Nanobody design against a bacterial 3'-5' exoribonuclease

The target was a 3'-5' exoribonuclease from Bacteria candidate phyla, possibly one domain of the protein: MTFKPFTDNIIFYDTEFSSLDPYKGEIISIGAVKMNGEEFYCELEFDGEYSDWVKENLLYTLTAPKVSRAEAQELLLEFVGPNKPYMLAYVNQFDTIYTHKLFGGREVDRSPFYWLPLDFASVLVGLGYNPEVFKADDYTKLAKELGVPIKTGHTHNALDDAKFLREIYLALITKR

The starting nanobody, numbered sequentially rather than by an antibody scheme, was: EVQLVESGGGLVQAGGSLRLSCVASGIIFSRSSLAWYRQPPGNERDWVATINYVNISYADSVKGRFTVSRDNAKNTLYLQMNSLEPEDTATYYCWDYRNDIWGQGTLVTVSS

The two are predicted to dock like this:
Amino acid sequence: MTFKPFTDNIIFYDTEFSSLDPYKGEIISIGAVKMNGEEFYCELEFDGEYSDWVKENLLYTLTAPKVSRAEAQELLLEFVGPNKPYMLAYVNQFDTIYTHKLFGGREVDRSPFYWLPLDFASVLVGLGYNPEVFKADDYTKLAKELGVPIKTGHTHNALDDAKFLREIYLALITKR
Amino acid sequence: EVQLVESGGGLVQAGGSLRLSCVASGIIFSRSSLAWYRQPPGNERDWVATINYVNISYADSVKGRFTVSRDNAKNTLYLQMNSLEPEDTATYYCWDYRNDIWGQGTLVTVSS
């Protein structure tokens, strides 16, 4: 099943964050990939509270040197550039809100992304797929059907996940 | 004034190696984000690699064959290209993210 995208001004995006509490949660790592394959990854300093799930399941995977939150903003702005690309993420509500929080909250002009994000789960619905990709078998089945390699291993960082998202997306689109 | 000047391009046989240089002026080099791009004949510019003060990233097509490094004392970015293939034939550019400044490019030709 394929579709014709309305734009190629898209950045594939995935984050890890300290909790799902929208008032306390903050980004702790960022993975991003441009349509042309250009990659971005950083891990961010954070001195707030982590959810129990994050402490038990995520923190041990974050092994790179951390940057300050101001440094992450600068590096991500430089990577994204001035052309306000669409952020495409899987279940993008958290990636979107926590990215806005990184850039100072409600001021959309401070975010490098266009204000209208694209949600990959909704793309799958529009194509007739079941978006319940939390079951690894379903997402693995889609990747195999599309001929997209599945990375094996114990840990995937946000960049790995953003790269995988891009590979699945590229297999679903028709050339414009 | 920001300037980037590439050098080190030339003709090389498949399987060979080259090292490209990009000399930068007018930037705080150790804190800069810089990239290598290449433009094959008749094609658009393709991303090759990026270095910032945190990490280095490579396009999948060059991983394991190309290595980026920098010498902060010389304000010079390097691209070591090993195991060159005819498909690597292109004009190679360095690019500065912050100022959106390109070098003039250096031509690499890989013959079969």

All structures and effects on binding described here were computed, and none has been tested by experiment.

The first step made S33→D/Y53→L in the nanobody, and the modelled interaction got much weaker. In the starting design, S33 of CDR1 hydrogen-bonded to target E78, while Y53 of CDR2 rested against target E71 and L75. The variant could not be placed with confidence, so its contacts were unknown. An aspartate beside E78 would bring like charges together, and leucine offers less surface than tyrosine, so either substitution could have contributed. The starting design remained the current lead.

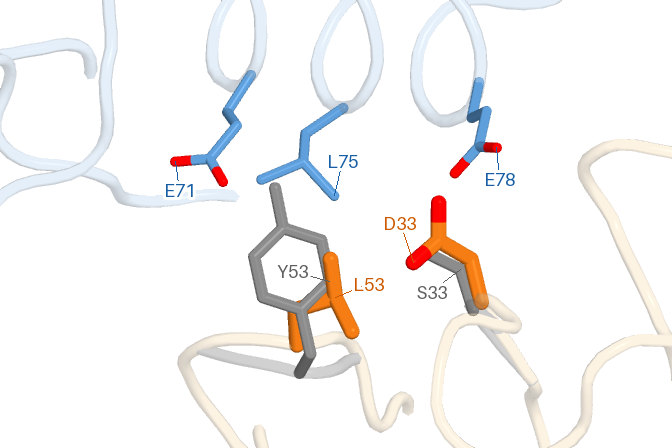
S33→D/Y53→L overlaid on the earlier pose near target E71, L75 and E78, with old side chains in gray, new ones in orange and target residues in blue. In every panel, a dashed line is a polar contact in that particular model; some don't hold up in repeat predictions, and the text doesn't count them.

S57→D, in CDR2, was predicted to weaken binding sharply. The serine had only grazed target E39, and no reliable pose emerged with aspartate in its place. Repulsion from E39 was the likely cause: a position that contributes little can still be costly if it carries the same charge as its neighbor. The substitution was dropped.

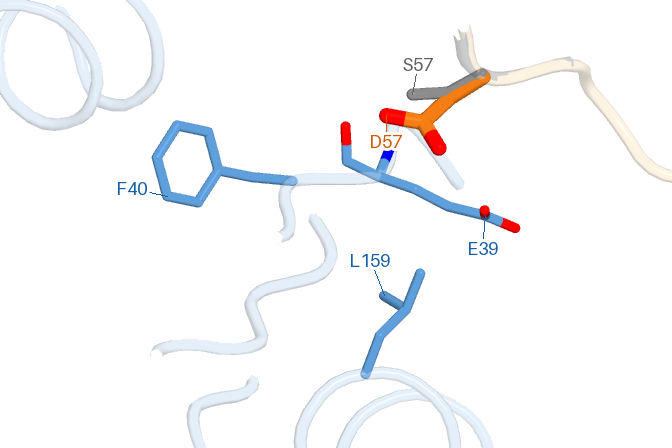
S57→D overlaid on the earlier pose, with target E39, F40 and L159.

With V54→F/Y97→R, predicted binding stayed about the same. In CDR2, V54 had touched target V67, and the larger phenylalanine reached Y41 and C42 as well. In CDR3, Y97 had hydrogen-bonded to target E38 and packed against E38, E78 and F79. Arginine formed a salt bridge with E38 and still lay against E78 and F79, but came close to the target's positively charged K34.

The nanobody also shifted on the target. Its T50 gained a hydrogen bond and packing with E38, and its W47 traded contact with E39 for N36, while the hydrogen bonds from binder S33 to target E78 and binder Y37 to target E38 disappeared. Gains and losses appeared to cancel, and the current lead was kept.

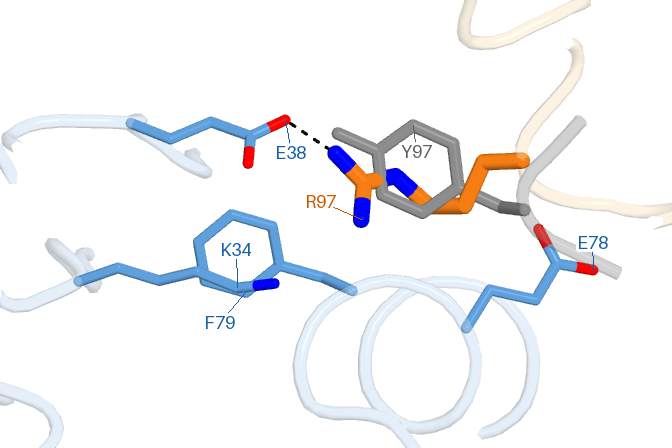
Y97→R with target K34, E38, E78 and F79.

The next step, N52→L/R98→Q, was computed to be strongly unfavorable. N52 in CDR2 had lain against target L75, and R98 in CDR3 had formed a salt bridge with target E74. Glutamine cannot supply that charge pairing, which may explain the loss, but the variant had no dependable pose and the leucine's share could not be separated. Neither substitution was retained.

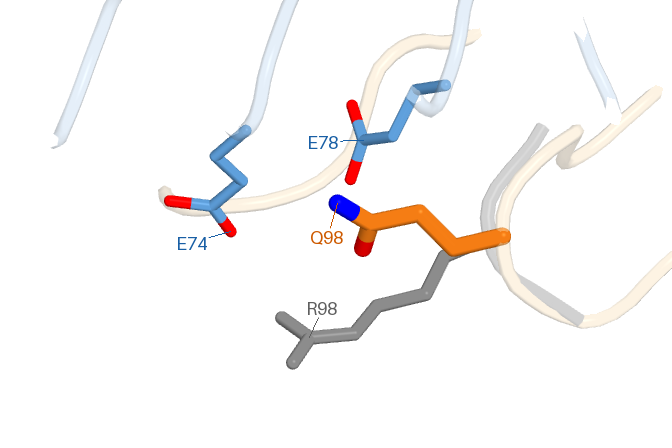
R98→Q overlaid on the earlier pose, with target E74 and E78.

R98→K on its own made the modelled interaction weaker. Lysine preserved the positive charge that had paired with target E74, yet the placement of the nanobody became uncertain. This suggested that charge alone was not enough, and that arginine's longer reach and broad, hydrogen-bonding guanidinium group mattered too. R98 stayed.

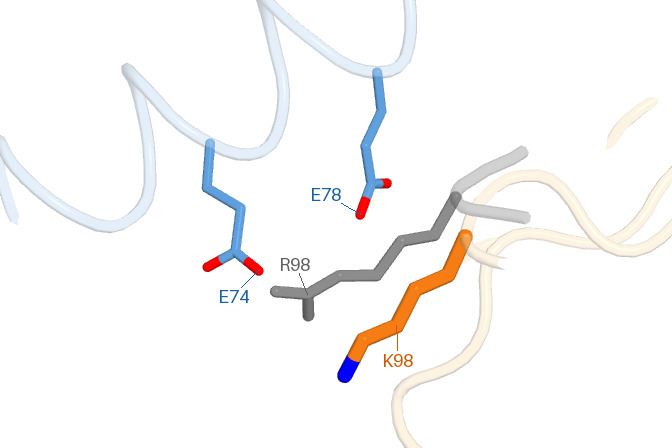
R98→K with target E74 and E78.

Y58→N/Y97→F was predicted to weaken binding greatly, and was discarded. Y58 in CDR2 had made only marginal contact with target E39. At position 97, phenylalanine kept the ring that had packed on target E38, E78 and F79, but lacked the hydroxyl for bonding to E38. Losing that polar partner was a plausible cause, although the paired change and the lack of a trustworthy pose left it unproven.

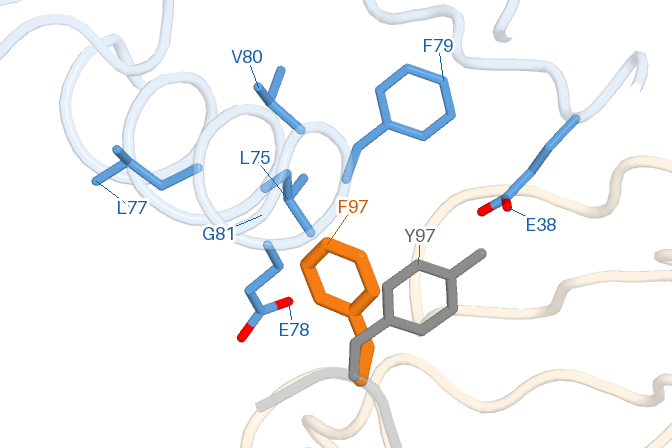
Y97→F overlaid on the earlier pose, with target residues including E38, E78 and F79.

After N55→V/S57→Y, both in CDR2, the modelled interaction was far weaker. N55 had hydrogen-bonded to the backbone of target Y41, which a valine side chain cannot do. Tyrosine also put a bulky, rigid ring where serine had just brushed target E39. No convincing pose was available to distinguish a lost bond from crowding, and the current lead stood.

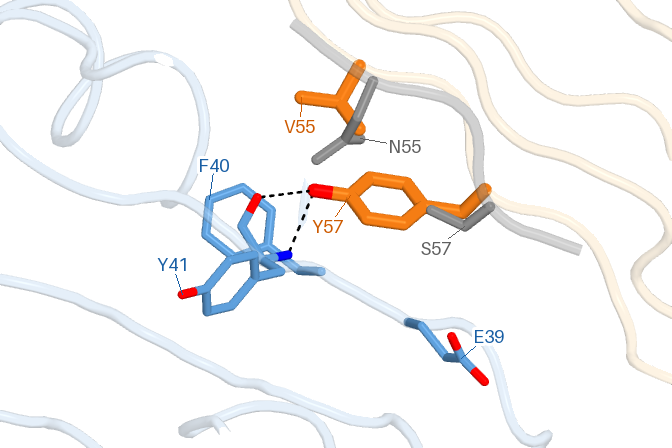
N55→V/S57→Y with target E39, F40 and Y41.

Y53→M/V54→G was computed to be highly unfavorable. These adjacent CDR2 residues had covered target E71 and L75 through the tyrosine, and V67 through the valine. Methionine replaced a flat ring with a flexible chain, while glycine removed a side chain altogether and may have loosened the loop. Those explanations remained tentative because the complex was not modelled confidently. The pair was set aside.

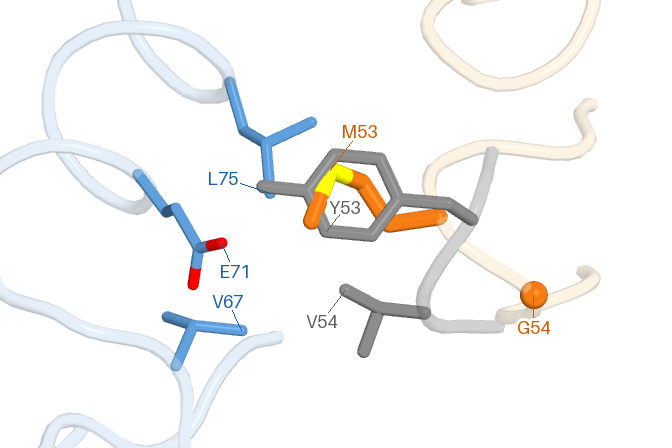
Y53→M/V54→G overlaid on the earlier pose, with target V67, E71 and L75.

Combining Y53→R/Y97→D brought a large drop in predicted binding, and no well-defined pose. Arginine replaced the ring that had rested on target E71 and L75, and in principle its charge suited the glutamate. Aspartate at 97, however, removed the aromatic packing on target F79 and put a negative charge where tyrosine had touched E38 and E78. That made it the more likely culprit, though this step did not isolate it. The current lead was unchanged.

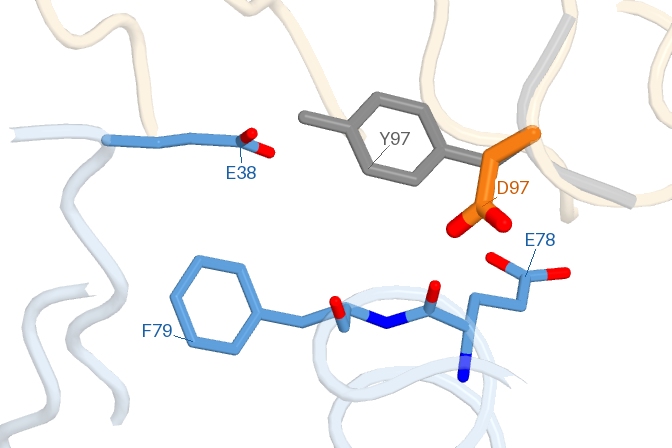
Y97→D overlaid on the earlier pose, with target E38, E78 and F79.

With N55→Q/D100→R, the modelled interaction got much stronger. Glutamine kept the hydrogen bond that asparagine had made to the backbone of target Y41, and its longer side chain also packed against that residue. In CDR3, D100 had made no consistent contact, whereas arginine hydrogen-bonded to the backbone of target E78 and lay against P82, despite approaching the like-charged K34. Exchanging a negative charge for a positive one probably also suited this glutamate-rich surface. The gain belonged to the pair, and both substitutions entered the new current lead.

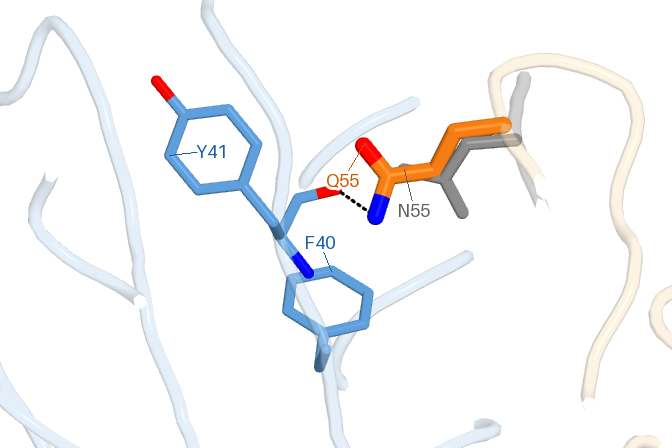
N55→Q with target F40 and Y41.

Y97→I/R100→N was predicted to weaken binding severely relative to that lead, and was not adopted. Isoleucine could not reproduce the tyrosine's hydrogen bond to target E38, and would fit differently against E78 and F79. Asparagine lacked the charge and length of the arginine that had reached the target's E78 backbone and P82. With the pose unresolved, either loss could have been responsible.

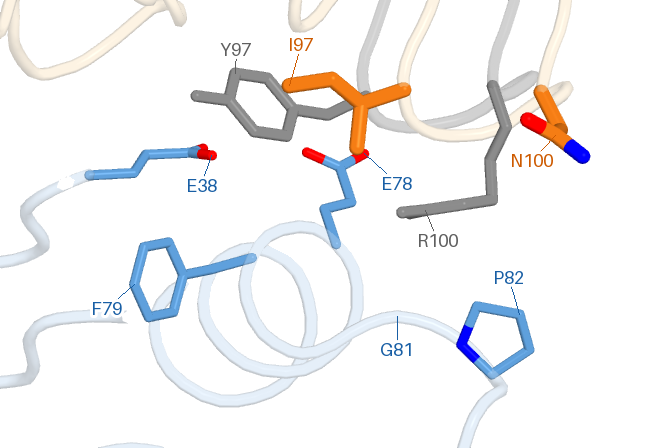
Y97→I/R100→N with target E38, E78, F79, G81 and P82.

The step S33→D/R100→K was computed to be very unfavorable. Both original residues had hydrogen-bonded to target E78, R100 through that residue's backbone, and the arginine had also touched P82. Lysine retained a positive charge, while aspartate introduced a negative one beside E78. The variant lacked a credible pose and was dropped, without showing whether lysine alone could serve at 100.

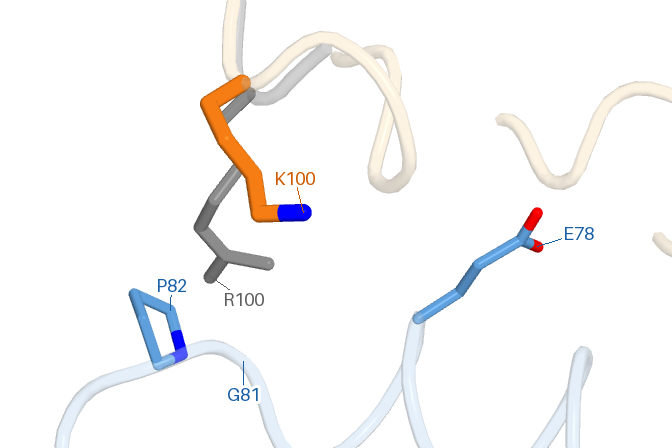
R100→K overlaid on the earlier pose, with target E78, G81 and P82.

S33→D was then made alone, and the modelled interaction became far weaker. The serine hydroxyl could donate a hydrogen bond to target E78, whereas a charged aspartate cannot and would be expected to repel it. Again the nanobody could not be placed reliably. This substitution was therefore sufficient to account for the losses in both earlier pairs containing it, leaving Y53→L and R100→K unjudged. The current lead kept its serine.

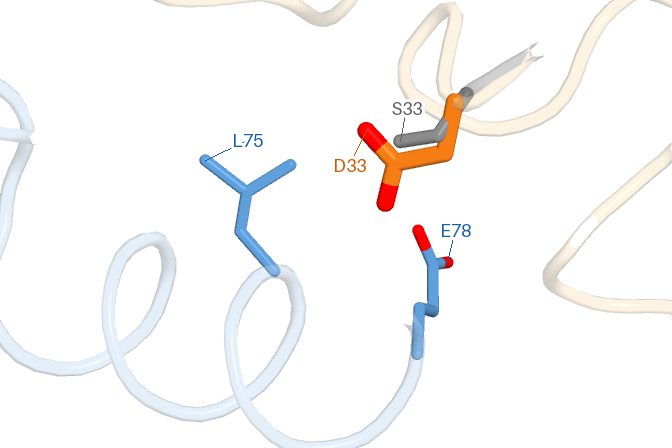
S33→D overlaid on the earlier pose, with target L75 and E78.

For T50→G/R100→D, the prediction was a major weakening of binding, with an uncertain pose. T50 in CDR2 had scarcely contacted target E38, though glycine there might make the backbone more flexible. Restoring aspartate at 100 removed the arginine that had met the target's E78 backbone and P82, and returned a negative charge to an acidic neighborhood. The starting design had held a pose with D100, so the reversion alone might not explain the whole effect. Neither change was carried forward.

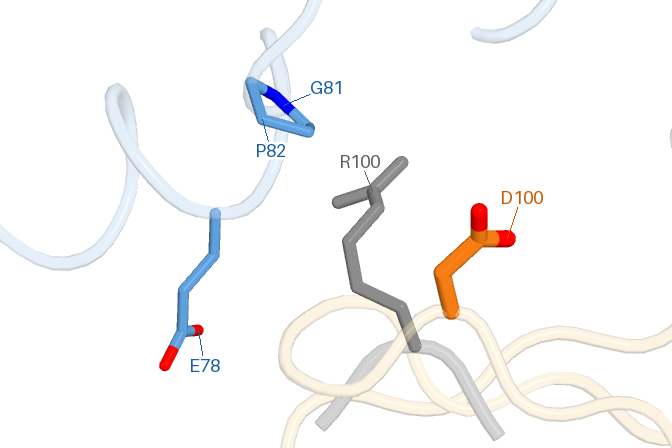
R100→D with target E78, G81 and P82.

Y58→L left predicted binding essentially unchanged. Leucine, like tyrosine, only skimmed target E39, so an aromatic ring seemed unnecessary at this CDR2 position. That tolerance cast more suspicion on Y97→F in the earlier Y58→N/Y97→F pair, although asparagine at 58 had not been tested alone. The current lead retained Y58.

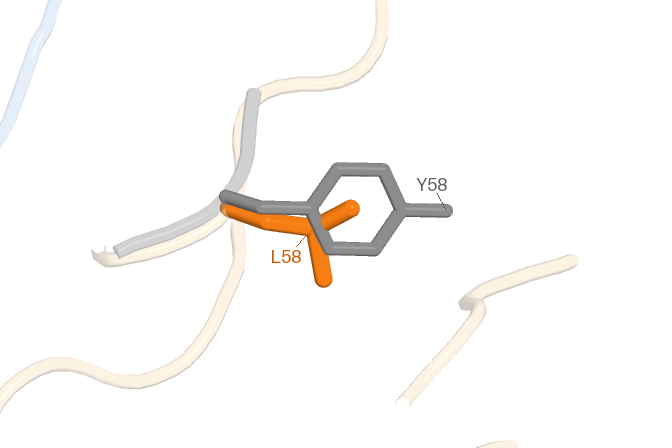
Y58→L, with no target residue close enough to be drawn.

Y53→R/S57→L was predicted to strengthen binding. Where tyrosine had packed on target E71 and L75, arginine kept the E71 packing, gave up L75 and formed salt bridges with E71 and E74. Leucine turned the serine's glancing contact into packing against target E39 and F40, without the charge of the aspartate or the rigid ring of the tyrosine tried there before. Elsewhere, binder R98 stopped packing on target E78. Both new side chains plausibly helped, and the pair became part of the current lead. The result also supported Y97→D as the main liability in the earlier variant containing R53.

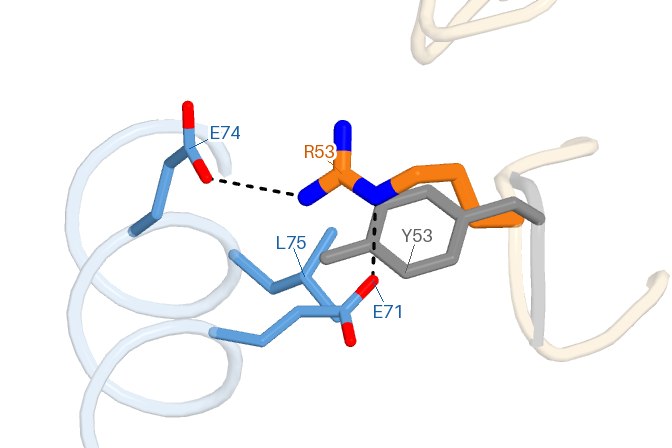
Y53→R with target E71, E74 and L75.

S33→I/Y97→Q made the modelled interaction much weaker. Isoleucine removed the hydroxyl that had bonded to target E78 and put a branched, nonpolar group beside that charge. Glutamine could in principle still bond to target E38, but had no ring to lay against E78 and F79. No firm pose was obtained to separate these effects, and both substitutions were abandoned.

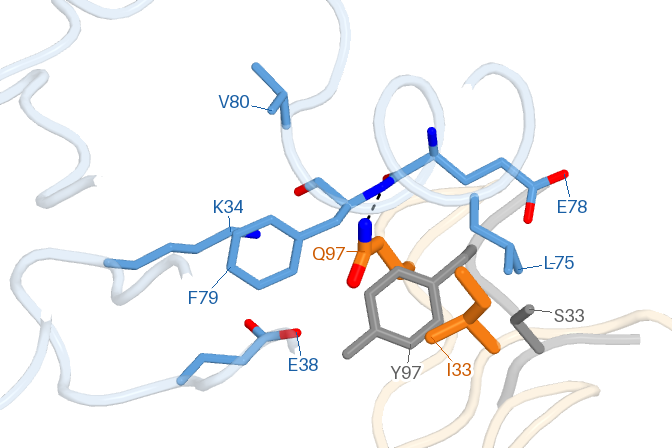
S33→I/Y97→Q with target residues including E38, L75, E78 and F79.

S33→Q was computed to be favorable and was kept. Like serine, glutamine hydrogen-bonded to target E78, but it also packed on L75 and bonded to that residue's backbone. Its extra length and neutral amide seemed to suit a spot needing a hydrogen-bond donor, which neither aspartate nor isoleucine had offered. Around it, binder V54 gained contact with target P65, and binder R98 regained its packing on E78. The nanobody's R53 lost its salt bridge to target E74 and its Q55 stopped packing on Y41, so the predicted gain came with some rearrangement.

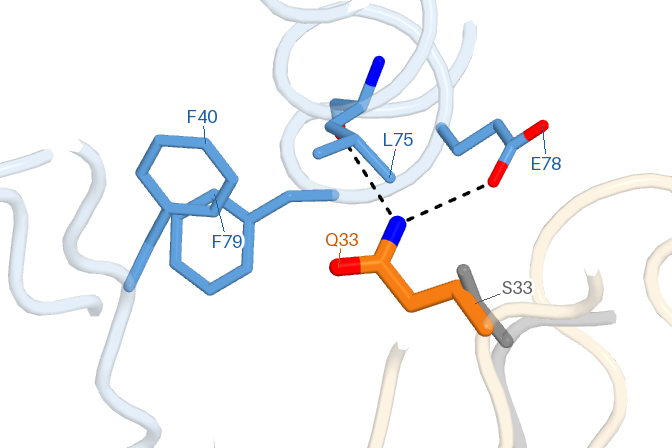
S33→Q with target F40, L75, E78 and F79.

The best design overall carried S33→Q/Y53→R/N55→Q/S57→L/D100→R. It had a confidently modelled interface and was predicted to bind much more strongly than the starting nanobody. Its sequence was: EVQLVESGGGLVQAGGSLRLSCVASGIIFSRSQLAWYRQPPGNERDWVATINRVQILYADSVKGRFTVSRDNAKNTLYLQMNSLEPEDTATYYCWDYRNRIWGQGTLVTVSS

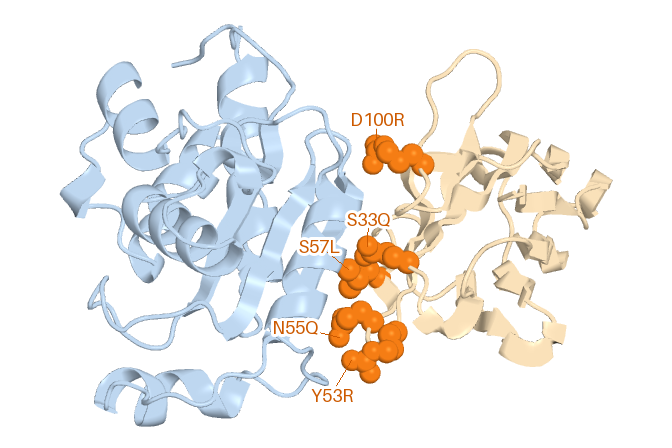
The whole final complex, with the target in pale blue, the nanobody in pale orange and side chains that differ from the start as orange spheres.

The predictions favored a binder that met the target's acidic helix with arginines and neutral hydrogen-bond donors. In the best design, binder R53 paired with target E71, R98 paired with E74, and Q33 engaged L75 and E78, with N52 also resting on L75. Binder Y97 spanned the helix and the neighboring strand, bonding to target E38 and packing on E78 and F79. Only arginine replaced it without a predicted loss, in a paired change that shifted the pose, suggesting a need for a large side chain that can both pack and donate a hydrogen bond.

Along the target strand, the models retained framework Y37 bonding to E38 and framework W47 covering G37 to E39, while framework D60 paired with target K163; none of these was varied. Moderately sized hydrophobic side chains fitted nearby, with binder L57 on target E39 and F40, and V54 on P65 and V67. Binder Q55 and R100 were favored together, although their backbone hydrogen bonds were not evident in the final model, where R100 mainly packed on target P82. Position 58 tolerated leucine. The clearest things to avoid, according to the predictions, were aspartate at binder positions 33 and 57, next to target glutamates, and lysine in place of R98. Less certainly, they also argued against short or purely nonpolar replacements for Y97.